User: An aspartate lies among leucines in the strands of this site, on a CENP-V/GFA domain-containing protein from Colletotrichum. How does a nanobody meet it?

The target sequence is: MSDTLACQTLINGSCLCGAVKYTIAGGYALTVLCHCNSCRKFTGSSFGANSLVDRAADLTGLVVNQNLTVHDLESKISVYTASTAESGTSLARSFCSACGSSLFVANNALPNQVAVTSGSMDNVQGGHDADNDKMWKPKLEFFCKRKATWLATEGTVQRDSM

The starting nanobody is: QVQLQESGGGSVQAGGSLKLSCAASGRTSSISTMGWFRQAPGQDREFVATIFMYGVTDYADSVKGRFTISRDNAKNTGYLQMNSLKPEDTAVYYCAASPGLLAYLVERFQYWGQGTQVTVSS

Predicted starting complex, target first:
Amino acid sequence: MSDTLACQTLINGSCLCGAVKYTIAGGYALTVLCHCNSCRKFTGSSFGANSLVDRAADLTGLVVNQNLTVHDLESKISVYTASTAESGTSLARSFCSACGSSLFVANNALPNQVAVTSGSMDNVQGGHDADNDKMWKPKLEFFCKRKATWLATEGTVQRDSM
Amino acid sequence: QVQLQESGGGSVQAGGSLKLSCAASGRTSSISTMGWFRQAPGQDREFVATIFMYGVTDYADSVKGRFTISRDNAKNTGYLQMNSLKPEDTAVYYCAASPGLLAYLVERFQYWGQGTQVTVSS
């Protein structure tokens, strides 16, 4: 198996109007459902669905790797930042100002990672498995005490907090 | 700045079990992902299992259902429980760690143990 051609996953994504585009290269995105109120409001849904992506390379290592590349030639990305005074933690939520699509969430406590809204991911290419369903399937859920009683999920690690 | 130390390797007959441990020390707060790789003589180092932040796991197809990866964050220790061992599982097993969330490939792991030998005889 290690002698076969390597499979490289490339994920393309965009906002609804197409003004903002991005690619996720070189890896696996960990998809998470978040049942907190902020994720509900950001997405306009009963929960948030985000795919976690490594953003920055290890600055002390031999490999420098940026998995997420964003193309915003018309400068349509707007950011809303919310902070928690107690911890100094802030979340920056990025969206398209032209069409309103929710796109990214960055947590300053996790500077080497970014969340991409799973609904903004368009397709998987370059791999054996081009099934977008596997790309979006969640493996983890946060804030499960707030999970809607009518919602059932399978195969996730469930947490009451983040 | 992270040091990894494997233990628990050895010899066992086919069908037997072993549990490997990987103790991490140093700047362990920078570890998001722990993984296990193995290398048989004359072969490339091969992915075995990974455990991400928050306890999400994934496995190579060749070990699914037989091996279980886990971690104890309070002890900064990862584990690989290996059941129903086959002679084909004979290899040096390496513990690895990464600050990155997405670490399946060898080049995505920055920290490595020295390896522990597992030998499965028929």

Advisor: Every binding verdict here rests on computed structures, with neither shapes nor outcomes measured. Numbering is sequential along each chain, not by antibody convention.

That aspartate is the target's Asp54. In the binder's CDR3, Arg108 forms a salt bridge with it, while Leu101 and Leu102 make backbone hydrogen bonds to it. In CDR2, Tyr54 and Val56 lie against a largely hydrophobic patch around target Leu140, and Asp58 pairs with target Lys139.

User: What happens with the binder swaps R108I and Q110H?

Advisor: They are predicted to weaken binding, and the model cannot place this design reliably. Isoleucine can replace neither Arg108's salt bridge to target Asp54 nor its hydrogen bond to the backbone of target Gly26. Binder Gln110 has no steady contact, so losing the arginine is the likelier cause. The start remains the running best.

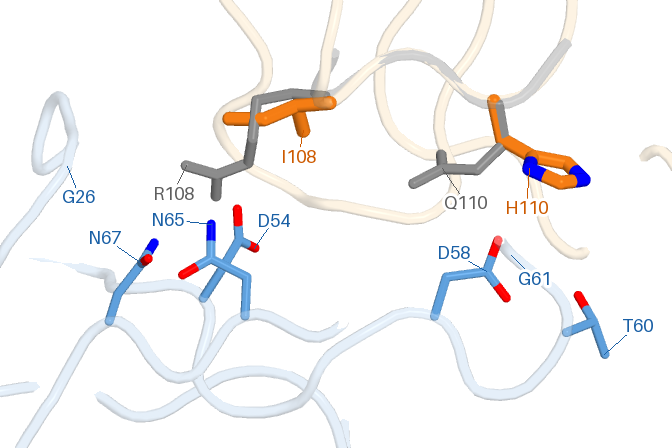
R108I and Q110H are overlaid on the earlier pose near target Gly26, Asp54 and Thr60, with old side chains gray, new ones orange and target residues blue. In every panel, a dashed line is a polar contact in that particular model; the text counts only contacts that most of the models share.

User: How about P99M, Y104F and L105K?

Advisor: This is a predicted gain, and all three carry forward. Met99 reaches target Leu59, where proline had no steady contact. Phe104 gives up the tyrosine's contact with target Tyr28, and Lys105 only grazes target Asp3 and Thr4. The pose shifts, bringing binder Tyr54 against target Leu110. Added hydrophobic contact may help, but no swap can be credited alone.

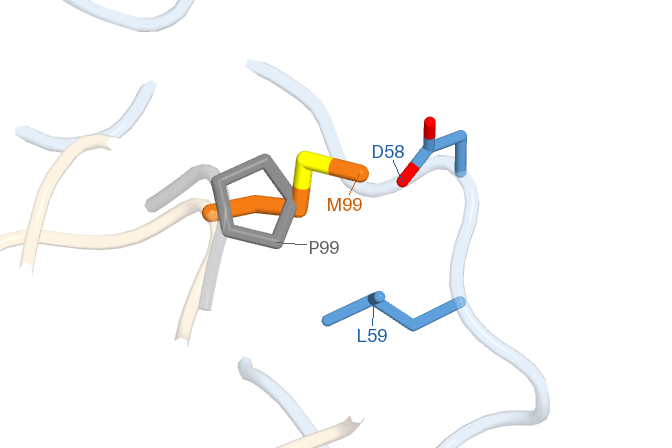
P99M is shown beside target Asp58 and Leu59.

User: And Y54Q with L102F?

Advisor: The pair is predicted to diminish binding greatly, leaving no trustworthy pose. In the running best, Tyr54 rests against target Leu110, Leu140, Phe142, Arg159 and Met162, and Leu102 against target Tyr28. Polar glutamine probably replaces the ring poorly on that greasy patch, though the bulkier Phe102 may contribute.

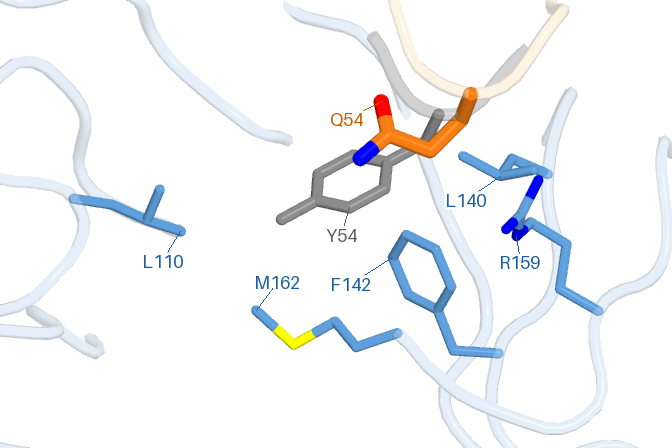
Y54Q is shown with target Leu110, Leu140, Phe142, Arg159 and Met162.

User: What do L101E and A103T do?

Advisor: A large loss is predicted, and the binding mode becomes uncertain. Binder Ala103 has no steady contact, whereas Leu101 nestles among target Tyr28, Leu30, Leu52 and Val53. Glutamate would bring a negative charge into those hydrophobic surroundings, next to target Asp54, which plausibly explains the result.

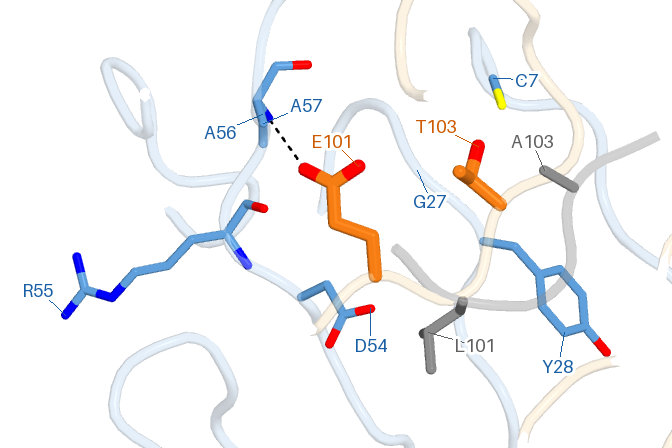
L101E and A103T are shown near target Tyr28, Asp54 and Arg55.

User: What about Y54F and F109Y?

Advisor: They are predicted to strengthen binding, and this design becomes the running best. Phe54 keeps the tyrosine's target neighbors, so the hydroxyl looks dispensable. Binder position 109 has no steady contact before or after, while Met99 gains a backbone hydrogen bond to target Gln113. A less polar ring may suit the patch, but neither swap is isolated.

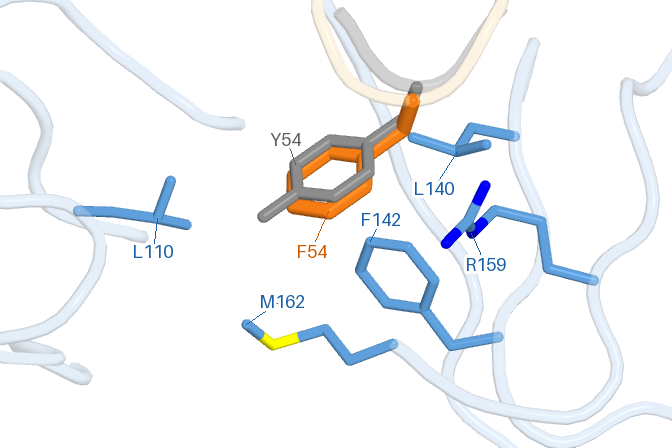
Y54F is shown among target Leu110, Leu140, Phe142, Arg159 and Met162.

User: Suppose L101F, L102F and Y109F come together?

Advisor: That is predicted to destabilize the complex severely. Phe101 keeps the backbone hydrogen bond to target Asp54 but loses contact with target Val53. Phe102 gains target Tyr28, Ala29 and Leu30, yet binder Phe52 comes away from target Leu30 and Leu52. Phe109 stays clear of the target. The new rings may crowd out existing packing.

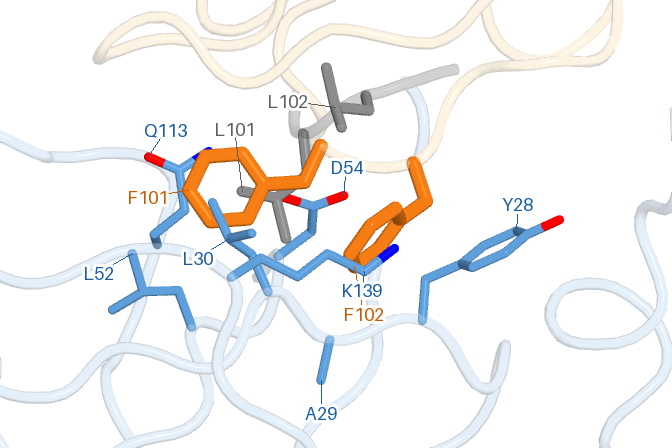
L101F and L102F are shown near target Tyr28, Leu30, Leu52 and Asp54.

User: And L102F with E107F and Y109N?

Advisor: The combination is predicted to be deleterious. Phe102 meets target Gly27, Tyr28 and Ala29 and makes a backbone hydrogen bond to target Asp54. However, Phe107 loses the glutamate's contact with target Val63, and Asn109 adds none. As the pose shifts, binder Phe52 again leaves the target's leucines, and Leu101 leaves target Val53. Those losses seem to outweigh the new contacts.

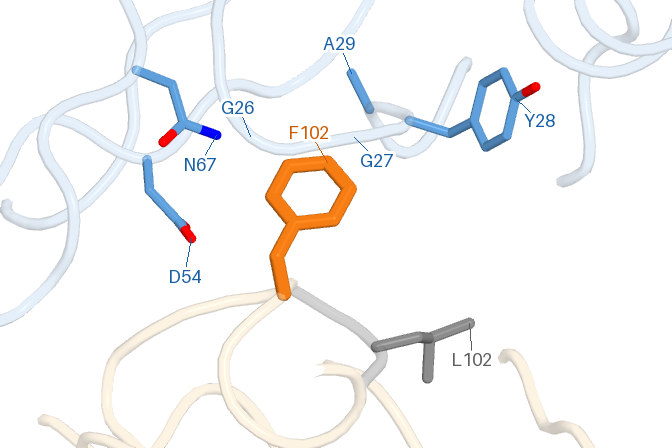
L102F is shown near target Gly27, Tyr28, Ala29 and Asp54, with the old binder overlaid on the new pose.

User: How do L101R, F104T and E107Y fare?

Advisor: Binding is predicted to weaken sharply. Arg101 forms a salt bridge with target Asp54 and hydrogen bonds to the backbone of target Gly26 and Tyr28, but abandons target Leu30 and Val53. Thr104 loses contact with target Ser2 and Asp3, and Tyr107 trades target Val63 for a brush with Cys7. Even with new hydrogen bonds to target Asn112, polar gains apparently cannot repay the lost packing.

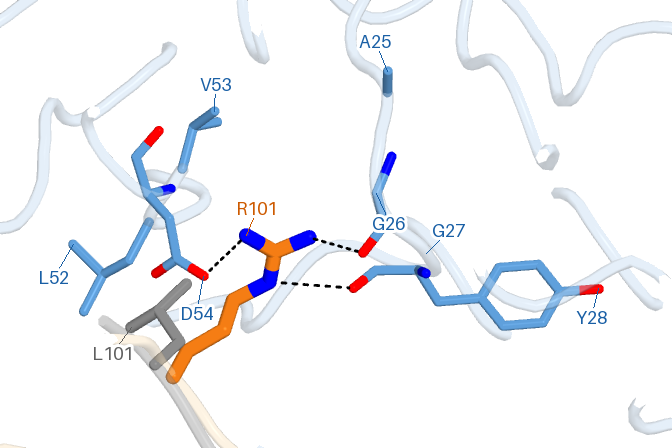
L101R is shown with target Gly26, Tyr28, Leu52 and Asp54.

User: What follows from F54I and M99H?

Advisor: A steep loss is predicted, with no dependable placement. Isoleucine is hydrophobic, but may be too short and branched to cover target Leu110, Leu140 and Phe142 as the ring does. His99 could also disturb Met99's backbone hydrogen bonds to target Asn112 and Gln113.

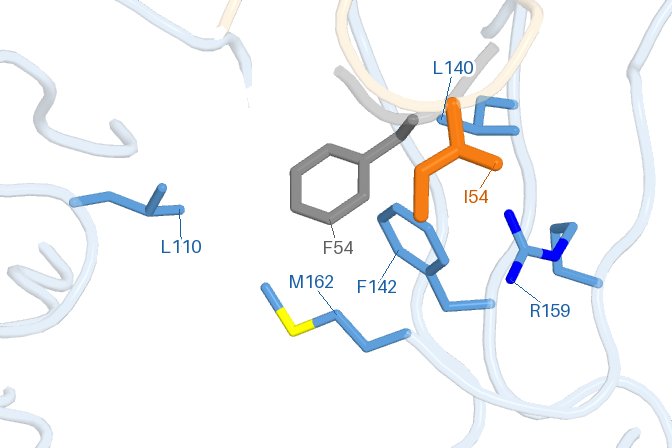
F54I is shown with target Leu110, Leu140 and Phe142.

User: And F54V, V56I and F104L?

Advisor: These are predicted to be strongly deleterious, and the pose is unresolved. Valine offers the Phe54 patch much less surface. Ile56 adds bulk where Val56 fits against target Leu30, Lys139, Leu140 and Val157, and Leu104 removes the ring beside target Ser2 and Asp3. Hydrophobicity alone seems insufficient without the matching shape.

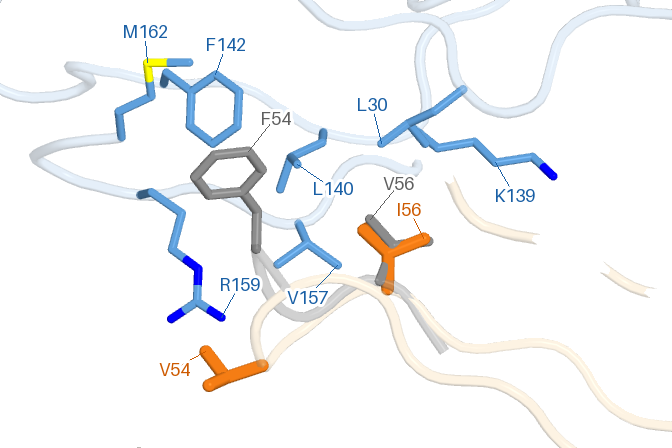
F54V and V56I are shown near target Leu30, Leu140, Phe142 and Val157.

User: What about F52W and V56E?

Advisor: They are predicted to diminish binding heavily, and no credible pose emerges. Tryptophan may be too large where binder Phe52 meets target Leu30 and Leu52. Glu56 could in principle pair with target Lys139, but it also puts a charge in valine's mostly nonpolar niche. Either could be responsible.

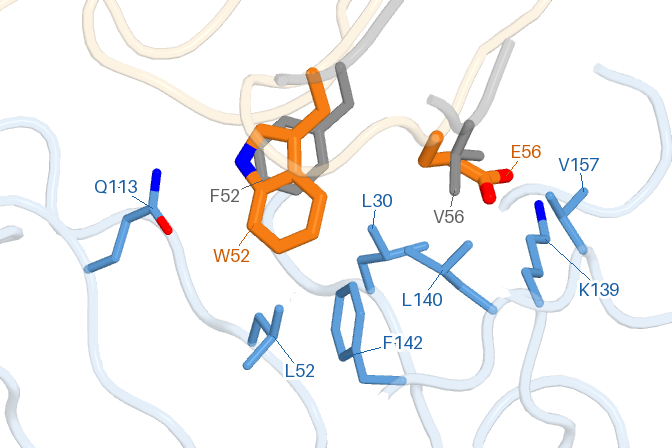
F52W and V56E are shown near target Leu30, Leu52, Lys139 and Leu140.

User: How does the design with S98H, L101Y and F104Y compare?

Advisor: It gives a large predicted loss. Tyr101 keeps most of leucine's contacts but not target Gln113, and binder Met99 loses its backbone hydrogen bond to that residue. Tyr104 leaves target Ser2 and Asp3, while the previously uninvolved position 98 now skims target Asp54. These modest changes do not fully explain the size of the drop.

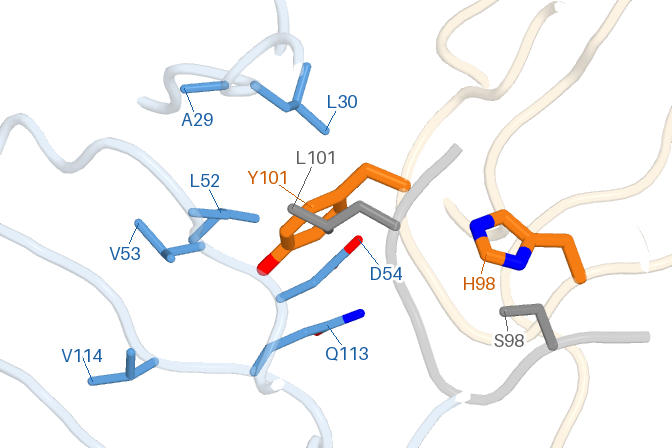
L101Y and S98H are shown near target Leu30, Leu52, Asp54 and Gln113.

User: And R108A with Y109I?

Advisor: The pair is predicted to destabilize the complex. In the running best, Arg108 leans on target Val63, a contact alanine loses; position 109 stays off the target. The pose shifts, with binder Phe52 exchanging target Leu52 for Ala29, and Leu101 losing target Val53. The long arginine may help seat the loop.

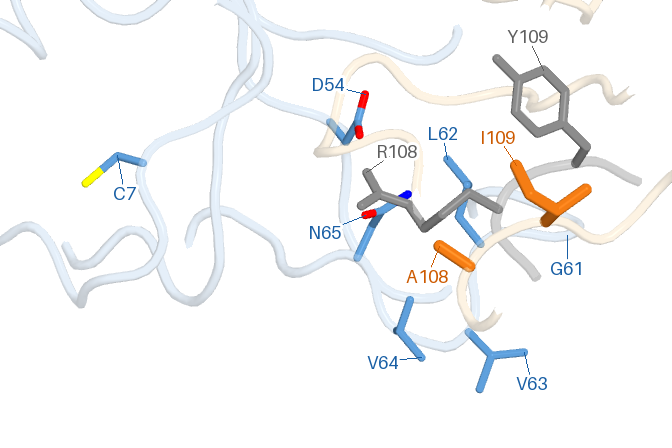
R108A and Y109I are shown near target Leu62, Val63 and Asn65.

User: What do F52H, V106L and R108T bring?

Advisor: They are predicted to weaken binding substantially. His52 keeps target Leu30 but not Leu52, Thr108 loses target Val63, and position 106 still has no steady contact. In the shifted pose, binder Leu102 gains target Ala29, but Leu101 loses its packing against target Leu30, Val53 and Asp54. Unseating that leucine is a plausible cost.

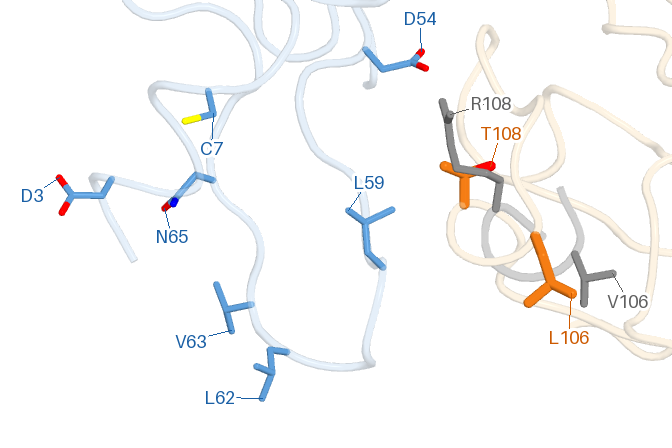
R108T and V106L are shown near target Asp54, Leu62 and Val63.

User: What about F52L, M99P and A103R?

Advisor: These are predicted to boost binding, making this design the running best. Arg103 adds a hydrogen bond to the backbone of target Ala29, despite the like charge of nearby target Lys139. Binder Leu52 keeps only target Leu30, and the restored Pro99 trades Met99's backbone hydrogen bonds for glancing contacts.

The pose shifts: binder Asp58 regains its salt bridge to target Lys139, and Leu102 meets target Ala29 and hydrogen bonds through its backbone to target Asp54. Binder Met53 leaves target Leu110, and Phe54 leaves target Arg159 and Met162. The polar gains may outweigh these losses, though the swaps share the credit.

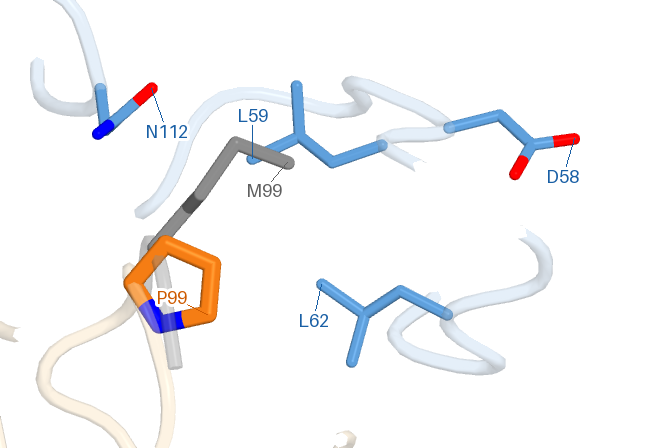
M99P is shown near target Leu59, Leu62 and Asn112.

User: And F54M with R108I?

Advisor: A loss is predicted. Met54 holds target Leu140 and Phe142 but misses Leu110, and Ile108 lacks even the arginine's light contacts around target Leu62 and Asn65. Binder Lys64 and Phe104 gain contacts at the target's N-terminus, apparently without compensating. Flexible methionine may be only a partial substitute for the ring.

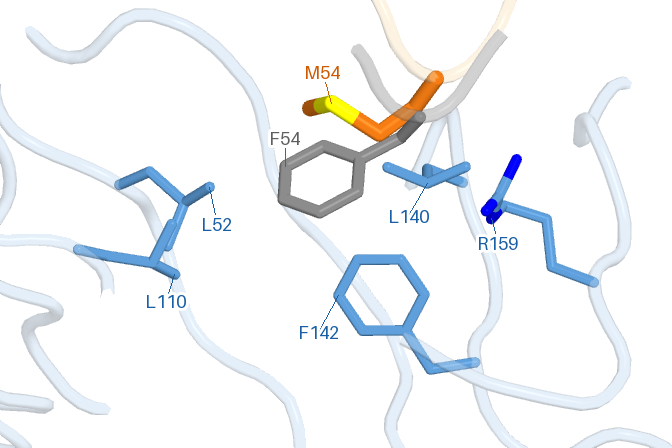
F54M is shown with target Leu110, Leu140 and Phe142.

User: How about L101E, L102N and E107K?

Advisor: They are predicted to be severely deleterious, with no reliable pose. Glu101 again brings charge to target Leu30 and Leu52, and Asn102 replaces a leucine lying against target Ala29, Asp54 and Gln66. Glu107 only brushes target Leu62 and Val63, so the lost leucines probably matter more than its charge reversal.

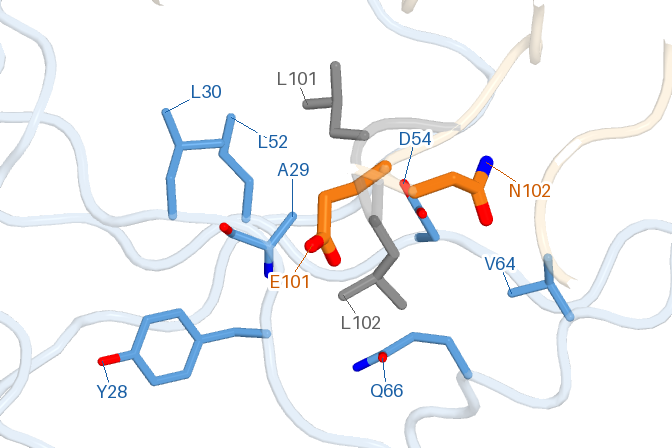
L101E and L102N are overlaid on the earlier pose near target Ala29, Leu30, Leu52 and Asp54.

User: Which design is best overall, and what does this target want?

Advisor: The best carries F52L, Y54F, A103R, Y104F, L105K and F109Y. It has a confidently modelled interface and is predicted to bind far more strongly than the start.

Its sequence is: QVQLQESGGGSVQAGGSLKLSCAASGRTSSISTMGWFRQAPGQDREFVATILMFGVTDYADSVKGRFTISRDNAKNTGYLQMNSLKPEDTAVYYCAASPGLLRFKVERYQYWGQGTQVTVSS

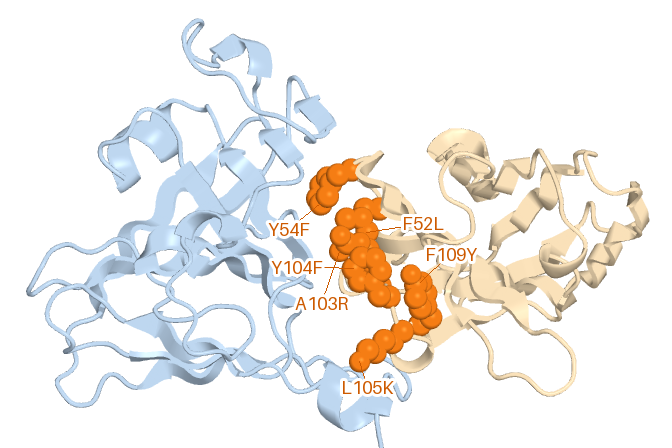
The final complex shows the target in pale blue, the binder in pale orange and side chains that differ from the start as orange spheres.

Because the swaps come in groups, preferences at single positions are inferences. In CDR2, the predictions favor an aromatic ring at 54, preferably phenylalanine, over target Leu110, Leu140 and Phe142. They also favor a compact valine at 56, leucine or phenylalanine at 52 against target Leu30, and aspartate at 58 facing target Lys139.

In CDR3, they favor leucine at 101 against target Leu30 and Leu52, and leucine at 102, both with backbone hydrogen bonds to target Asp54. Arg103 and Gln110 bond to the backbone of target Ala29 and Thr60, respectively. Arg108 seems worth keeping despite its light final contacts, since every design replacing it gives a predicted loss.

The predictions argue against charge at binder positions 56 and 101, rings at 101 and 102, tryptophan or histidine at 52, and nonaromatic side chains at 54.